The target is Immunity protein 53 of a Streptomyces polymorphic toxin system: MPEYTISTESGSDWPDIPPGDLSSYLLPKSLQCEIVDDRDALVFRVGKTTVSVSWELAGTWYVDVEGSESSESADLIAAEIAQQLGDTTGEQAVHYKVTD

The starting design is a 93-residue minibinder: SIEITFKGVTITIEFDEKKGELIIIVTVNGKTKKFTFKKVDGKIYINPMDFREQLKEFLSSLSGKDFKELLLKLQKELRKLARKYKFKLRNVQ

Predicted starting complex, target first:
């Protein structure tokens, strides 16, 4: 199950997002997503793949991709989330695969 | 348990499986502060702003950069603990 961290290039903290409003900042417009939950984490589906995006203590985002067809498709999803975050905040965001 | 040592600060992190509790113990200059978070339905909820404010106040001698570095170290170890004990960490404001 692939896992990712998303941060801005400058290392800025997550924006102040009201509960239930994560999808406005993080839901990729480039993918056909079905929102499952938007309260304590953003949970959405892309086809059979379930994606979870949540805050991390140091101001980064944690991404968990379950049921993807390949590591490449999971990487693409993480990249699209980072792109969406960058688009909505105006600051370049990048994703890193969690290897620890 | 996991132990982080950074610039005179010691953080001990453990998960008590019997109680379903995440325990974070912070020690600096002989003073100790303890945080306890309960697991509910496979998830542990932390209000990250509340936690960071309390921790920053307790560690008021750290610079902002050192505090951020400590948070990054803590974040990494919490991921490891969550994988080991099969819970999801939810940082909820």
């Amino acid at each position: 199950m692939p896992e990712y961290t998303i941060s801005t290039e400058s290392g800025s903290d997550w924006p102040d997002i009201p509960p239930g409003d994560l999808s406005s900042y993080l839901l990729p417009k480039s993918l056909q997503c079905e929102i499952v939950d938007d309260r304590d984490a953003l949970v959405f589906r892309v086809g059979k793949t379930t994606v979870s995006v949540s805050w991390e203590l140091a101001g980064t985002w944690y991404v968990d991709v379950e049921g993807s067809e390949s590591s490449e498709s999971a990487d693409l999803i993480a990249a699209e989330i980072a792109q969406q975050l960058g688009d909505t905040t105006g600051e370049q965001a990048v994703h890193y695969k969690v290897t620890d | 348990s996991i132990e982080i040592t950074f610039k005179g600060v010691t953080i001990t992190i453990e998960f008590d499986e019997k109680k379903g509790e995440l325990i974070i113990i912070v020690t600096v200059n002989g003073k100790t502060k303890k945080f306890t978070f309960k697991k509910v339905d496979g998830k542990i909820y932390i209000n990250p702003m509340d936690f960071r404010e309390q921790l920053k106040e307790f560690l008021s001698s750290l610079s902002g950069k050192d505090f951020k570095e400590l948070l990054l170290k803590l974040q990494k170890e919490l991921r490891k603990l969550a994988r080991k004990y099969k819970f999801k960490l939810r940082n909820v404001q």

The site centers on target Trp55 and Glu56, at the end of a strand, and the nonpolar Leu57 and Ala58 in the following loop. Around them lie acidic target residues, including Glu3, Asp13 and Asp40. All structures and outcomes here are predictions, and none rests on a measurement. Each round makes substitutions in the running best binder, initially the starting design.

## Round 1: positions 71 and 75

Leu71 goes to Tyr and Gln75 to Glu, both in helix 2. Leu71 rests against target Ala58, while Gln75 hydrogen bonds to target Glu56, Thr60 and the backbone of Leu57 and Ala58.

The variant scores far below the starting design. It yields no reliable model of the complex, so any explanation is tentative: tyrosine may crowd the loop, or target Glu56 may repel the glutamate.

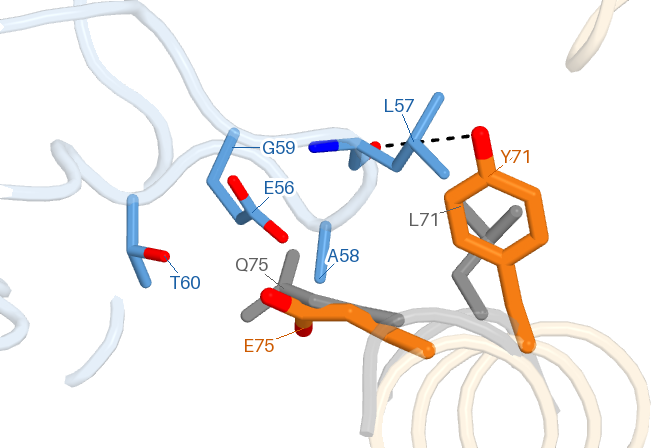
Gln75 to Glu and Leu71 to Tyr near target Glu56 through Thr60, with old side chains gray, new ones orange and target residues blue. These views use one predicted model apiece and draw its polar contacts as dashes; the text counts only contacts that most of the models share.

## Round 2: positions 51, 71 and 79

Phe51 goes to Ala in helix 1, with Leu71 to Val and Arg79 to Leu in helix 2. The original residues contact target Leu57, Ala58 and Tyr62, respectively, and Arg79 forms a salt bridge with target Glu56.

The predicted effect is strongly negative, and the binder cannot be placed with confidence. Shrinking two nonpolar side chains while removing a charge plausibly leaves too little support.

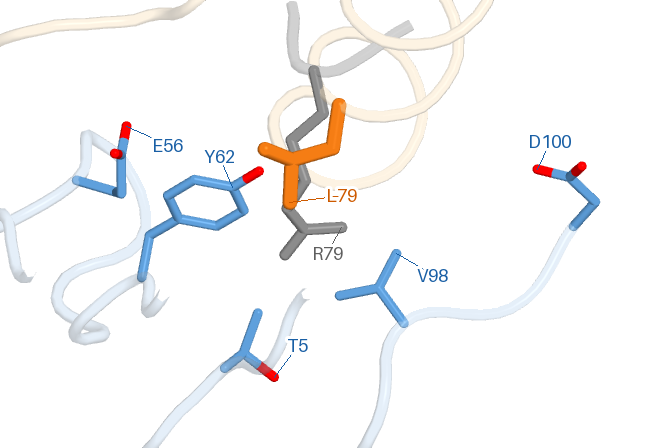
Arg79 to Leu, with target Thr5, Glu56 and Tyr62.

## Round 3: positions 52 and 91

Arg52 goes to Lys in helix 1 and Asn91 to Tyr in strand 6. Arg52 pairs with target Asp13 and contacts Leu57; Asn91 lies against target Trp55 and Glu56, hydrogen bonding to the Trp55 backbone.

Predicted binding is improved, and this becomes the running best. Lys52 preserves the arginine's contacts. Tyr91 gives up the hydrogen bond but extends its packing to target Leu57, which suggests that broader coverage by the ring helps.

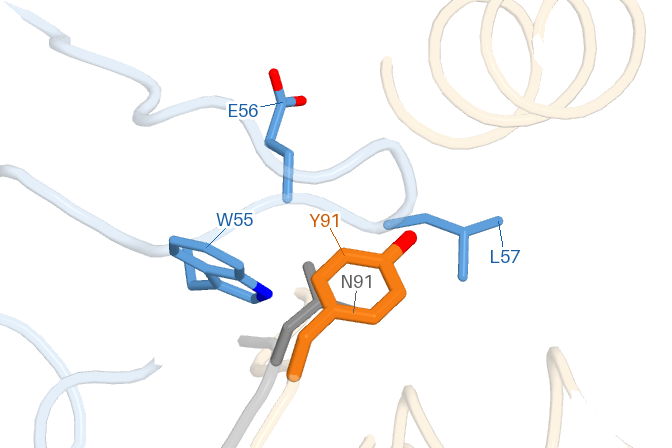
Asn91 to Tyr, with target Trp55, Glu56 and Leu57.

## Round 4: positions 68, 74 and 83

Helix 2 receives Lys68 to Tyr, Leu74 to Phe and Arg83 to Ile. Lys68 pairs with target Asp13 and hydrogen bonds to the Gly11 and Ala58 backbones. Leu74 touches target Leu57, and Arg83 bridges target Glu3 and Asp100.

These substitutions are predicted to destabilize the complex greatly. Phe74 still meets target Leu57, but Tyr68 keeps only its packing against Ala58, and Ile83 makes little contact. The lost salt bridges are a likely cause.

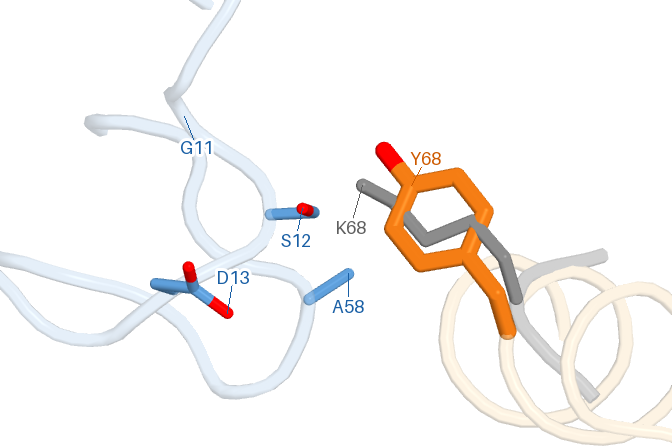
Lys68 to Tyr, with target Gly11, Asp13 and Ala58.

## Round 5: positions 52, 79 and 92

Lys52 goes to Leu, Arg79 to Met and, in strand 6, Val92 to Met. Lys52 pairs with target Asp13, Arg79 pairs with target Glu56 and Asp100, and Val92 touches target Asp40.

The design scores far below the running best. All three replacements still pack against the target, but the salt bridges vanish, implying that packing cannot replace charge on this acidic surface.

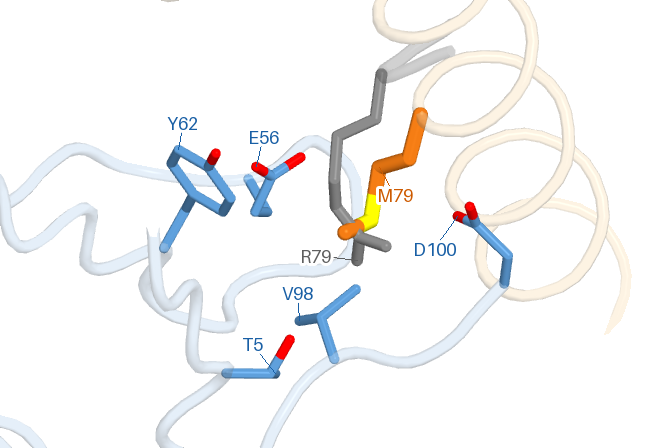
Arg79 to Met, with target Glu56, Tyr62, Val98 and Asp100.

## Round 6: positions 68, 76 and 90

Lys68 goes to Tyr, Lys76 to Ile in helix 2, and Arg90 to Tyr in strand 6. Lys68 pairs with target Asp13 and Arg90 with target Asp40, while Lys76 touches target Asp100.

Predicted binding is sharply reduced. Tyr68 again lacks the lysine's polar contacts, Ile76 has no lasting partner, and Tyr90 lies against target Ala41 and Ser54. Removing positive charge again appears costly.

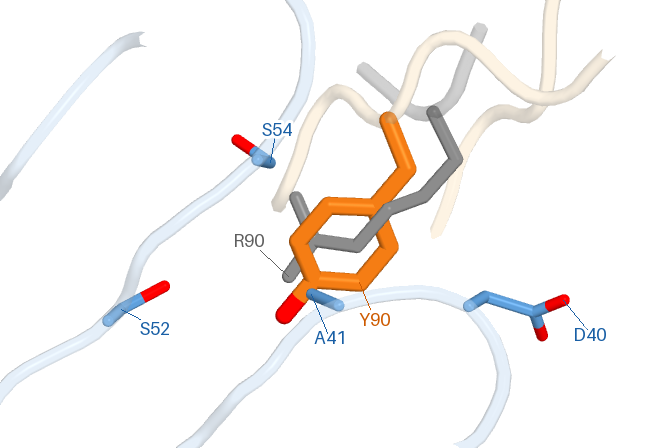
Arg90 to Tyr, with target Asp40, Ala41 and Ser54.

## Round 7: positions 45, 48 and 75

Tyr45 goes to Arg in strand 5, Pro48 to Lys in helix 1, and Gln75 to Asp. Tyr45 hydrogen bonds to target Asp40, Pro48 grazes target Trp55, and Gln75 hydrogen bonds in and around the central loop.

The predicted effect is positive, and all three are carried forward. Arg45 and Lys48 form salt bridges with target Asp40 and Asp16, respectively, although binder Lys43 loses its own bridge to Asp40. Asp75 keeps the hydrogen bonds to the loop backbone but sits near the like charge of target Glu56. The new ion pairs may outweigh that repulsion.

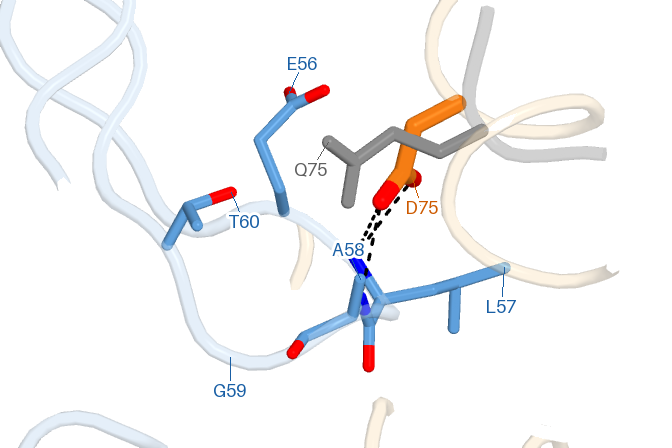
Gln75 to Asp, with target Glu56, Leu57, Ala58 and Thr60.

## Round 8: positions 68, 88 and 93

Lys68 goes to Asn, Lys88 to His in strand 6, and the terminal Gln93 to Asn. Lys68 links target Gly11, Asp13 and Ala58, whereas the other two only brush the target.

The result scores below the running best. Asn68, short and neutral, loses the salt bridge and backbone hydrogen bonds, making it the likeliest source of the decline.

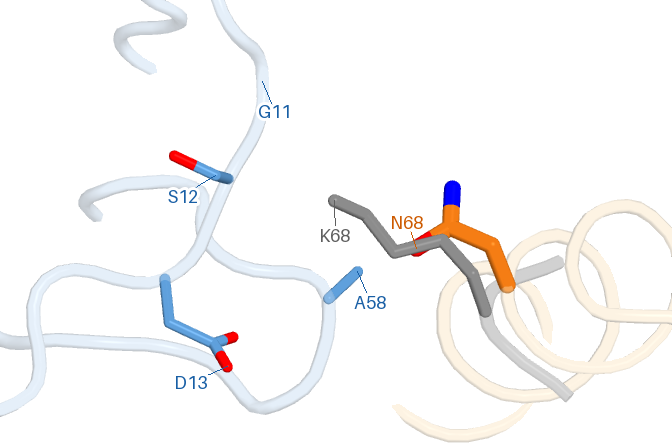
Lys68 to Asn, with target Gly11, Asp13 and Ala58.

## Round 9: positions 49, 74 and 83

Met49 goes to Phe in helix 1, Leu74 to Tyr and Arg83 to Lys. Met49 has no consistent partner, Leu74 now only grazes target Leu57, and Arg83 bridges target Glu3 and Asp100.

The combination is predicted to stabilize the complex and becomes the running best. Phe49 reaches target Asp16 and Tyr74 settles against target Leu57, while Lys83 retains only the Glu3 bridge. The rings may fill gaps at the interface, though no substitution is tested alone.

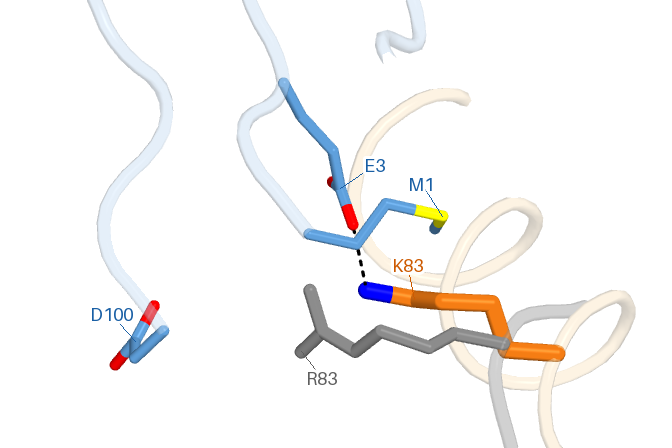
Arg83 to Lys, with target Glu3 and Asp100.

## Round 10: positions 48, 83 and 89

Lys48 goes to Phe, Lys83 to Arg and, in strand 6, Leu89 to Gln. The lysines pair with target Asp16 and Glu3, respectively, and Leu89 skims target Ser54.

Predicted binding is reduced. Phe48 contacts target Trp55 and Leu57 but cannot pair with Asp16, and binder Tyr91 loses its packing against Trp55. These losses seem to outweigh the bridge that Arg83 regains to target Asp100.

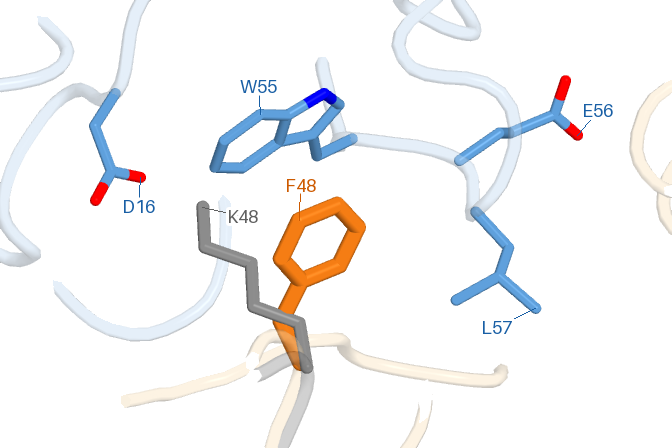
Lys48 to Phe, with target Asp16, Trp55 and Leu57.

## Round 11: positions 79, 91 and 92

Arg79 goes to Tyr, Tyr91 to Leu and Val92 to Lys. Arg79 pairs with target Glu56, Tyr91 covers target Trp55 through Leu57, and Val92 touches target Asp40.

The predicted effect is large and negative. No dependable binding geometry emerges, so contacts cannot explain it, although losing a salt bridge and a central ring together may contribute.

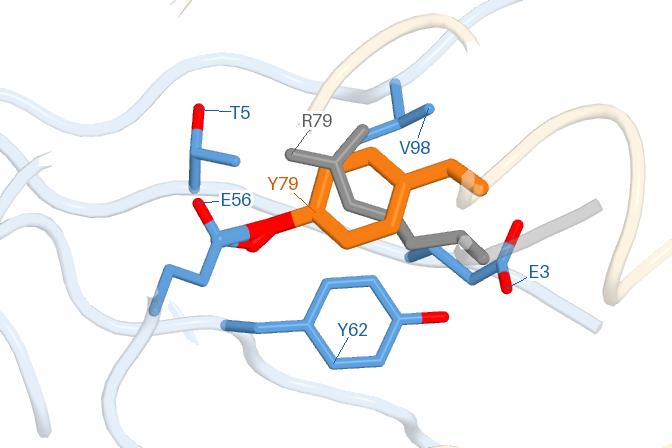
Arg79 to Tyr, with target Glu56, Tyr62 and Val98.

## Round 12: positions 72, 76 and 79

Helix 2 receives Leu72 to Phe, Lys76 to Gln and Arg79 to Lys. Leu72 contacts target Ala58, Lys76 brushes target Asp100, and Arg79 engages target Glu56 and Tyr62.

This variant scores below the running best. Lys79 keeps both the salt bridge and the packing, and Phe72 adds contact with target Thr60, so the contacts offer no clear reason.

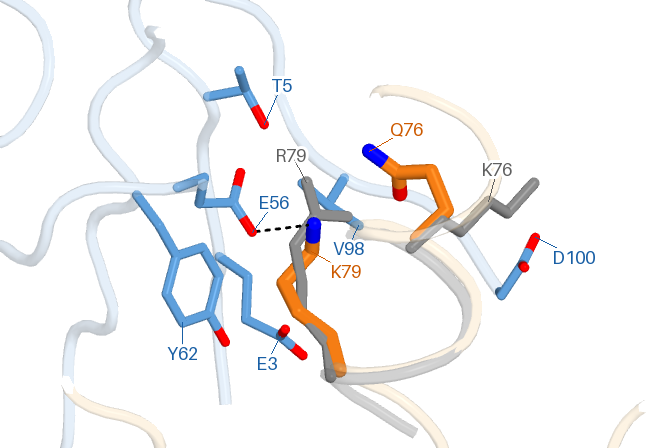
Arg79 to Lys and Lys76 to Gln, with target Glu56, Tyr62 and Asp100.

## Round 13: positions 49, 75 and 83

Phe49 to Met, Asp75 to Gln and Lys83 to Arg restore three starting residues. Phe49 touches target Asp16, Asp75 hydrogen bonds to the backbone of target Leu57 and Ala58, and Lys83 pairs with target Glu3.

The reversions are predicted to destabilize the complex. Met49 scarcely reaches target Asp16, and Gln75 exchanges the hydrogen bond to target Leu57 for one to Thr60. Those lost contacts may matter more than relief from charge repulsion.

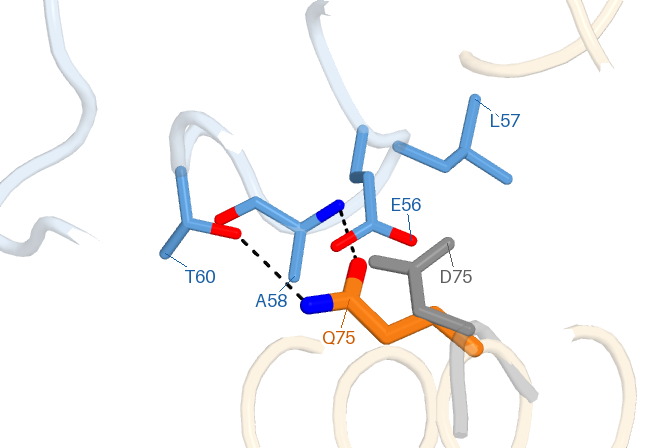
Asp75 to Gln, with target Glu56, Leu57, Ala58 and Thr60.

## Round 14: positions 74, 79 and 91

Tyr74 goes to Trp, Arg79 to Val and Tyr91 to Trp. Both tyrosines contact target Leu57, and Arg79 pairs with target Glu56.

Predicted binding is greatly reduced. The tryptophans keep the tyrosines' partners, while Val79 touches only target Tyr62. The missing salt bridge is the simplest explanation, although the larger rings may also fit poorly.

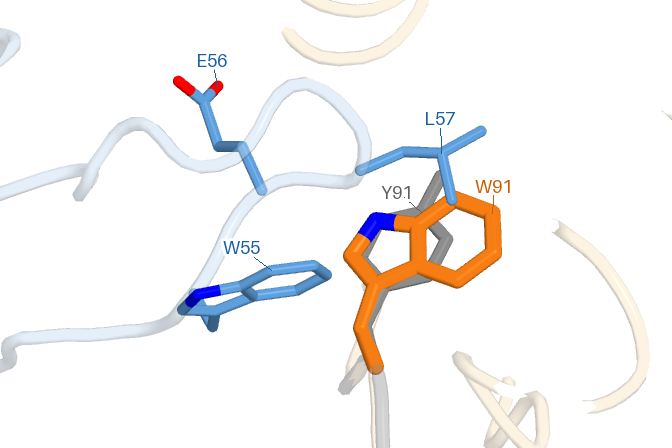
Tyr91 to Trp, with target Trp55, Glu56 and Leu57.

## Round 15: positions 79, 83 and 91

Arg79 goes to Thr, Lys83 to His and Tyr91 to Met. The first two pair with target Glu56 and Glu3, respectively, and Tyr91 spans target Trp55 through Leu57.

The design scores far below the running best. Met91 covers the same residues, but Thr79 no longer reaches target Glu56, and His83 replaces the Glu3 ion pair with a hydrogen bond. Lost charge pairing is again the probable cause.

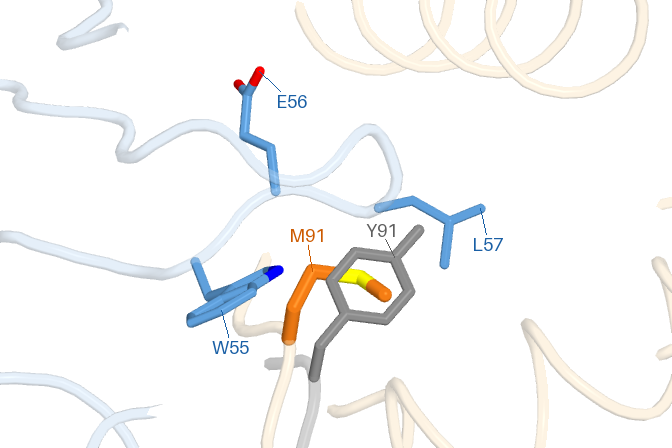
Tyr91 to Met, with target Trp55, Glu56 and Leu57.

## Round 16: positions 12 and 44

Thr12 goes to Ile in strand 2 and Ile44 to Val in strand 5. Neither original residue makes sustained contact with the target.

Predicted binding is essentially unchanged, and the running best stays. The replacements also lie outside the interface, which probably explains the tolerance.

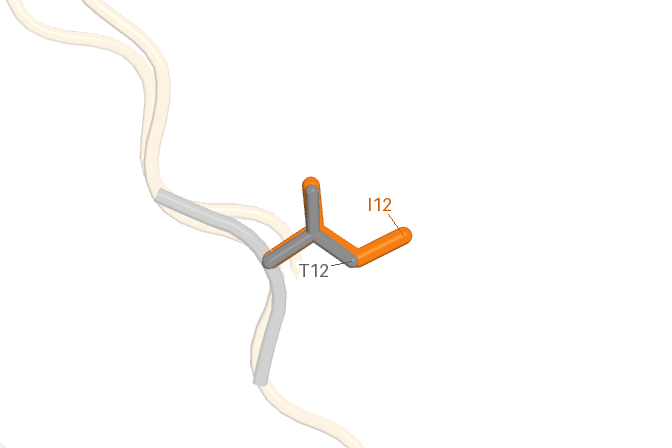
Thr12 to Ile, with no target residue near enough to draw.

## Round 17: positions 19, 49 and 58

Lys19 goes to Thr in a loop, with Phe49 to Tyr and Phe58 to His in helix 1. Only Phe49 has a regular partner, target Asp16.

The variant scores about level with the running best and is not kept. Tyr49 retains the packing and adds a hydrogen bond to target Asp16, suggesting that either ring serves and the hydroxyl adds little.

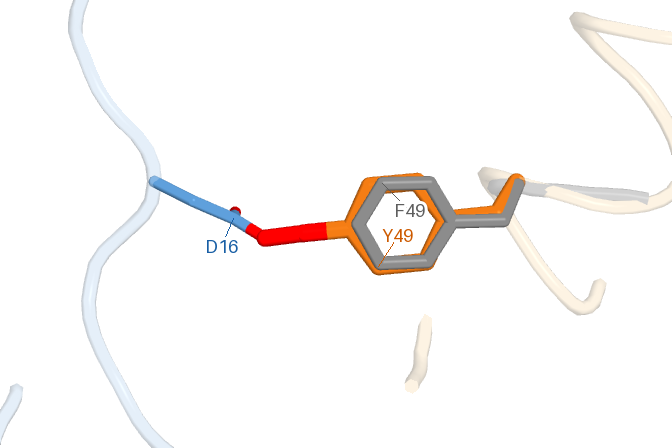
Phe49 to Tyr, with target Asp16.

## Round 18: positions 29, 80 and 93

Asn29 goes to Gly in a loop, Lys80 to Arg in helix 2, and Gln93 to Asn. Asn29 lies outside the interface, Lys80 grazes target Asp100, and Gln93 touches target Pro19 and hydrogen bonds to the Ile17 backbone.

The predicted effect is about neutral, so the running best remains. Asn93 keeps the packing but loses the hydrogen bond, which appears dispensable.

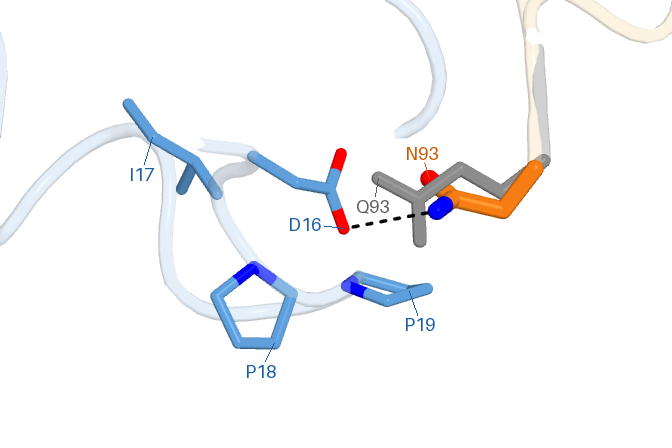
Gln93 to Asn, with target Ile17 and Pro19.

## What the predictions favor

The overall best design combines the substitutions of rounds 3, 7 and 9, has a confidently modelled interface, and scores far above the start: SIEITFKGVTITIEFDEKKGELIIIVTVNGKTKKFTFKKVDGKIRINKFDFKEQLKEFLSSLSGKDFKELLLKYDKELRKLAKKYKFKLRYVQ

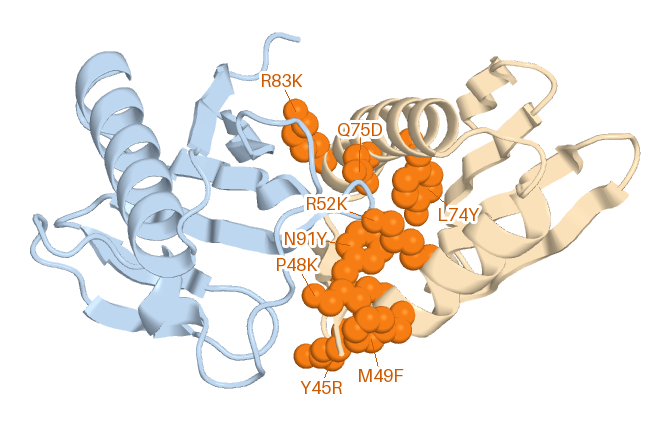
The final complex, with the target pale blue, the binder pale orange and side chains that differ from the start as orange spheres.

The predictions favor a nonpolar and aromatic cradle around target Leu57 and Ala58, supplied by binder Phe51, Leu71, Leu72, Tyr74 and Tyr91. Within it, position 75 suits a short polar side chain, here aspartate, that hydrogen bonds to the loop backbone. Phenylalanine or tyrosine at position 49 extends the packing to target Asp16.

Around this center, they favor long, positive side chains facing the target's acids: binder Arg45 with Asp40, Lys48 with Asp16, Lys52 and Lys68 with Asp13, Arg79 with Glu56, and Lys83 with Glu3. Because the substitutions come in groups, individual roles remain inferences. The evidence is most consistent for Lys68 and Arg79, since every variant replacing either scores lower, even one with lysine at 79. Above all, the predictions argue against exchanging these charges for neutral side chains, even ones that still pack against the target.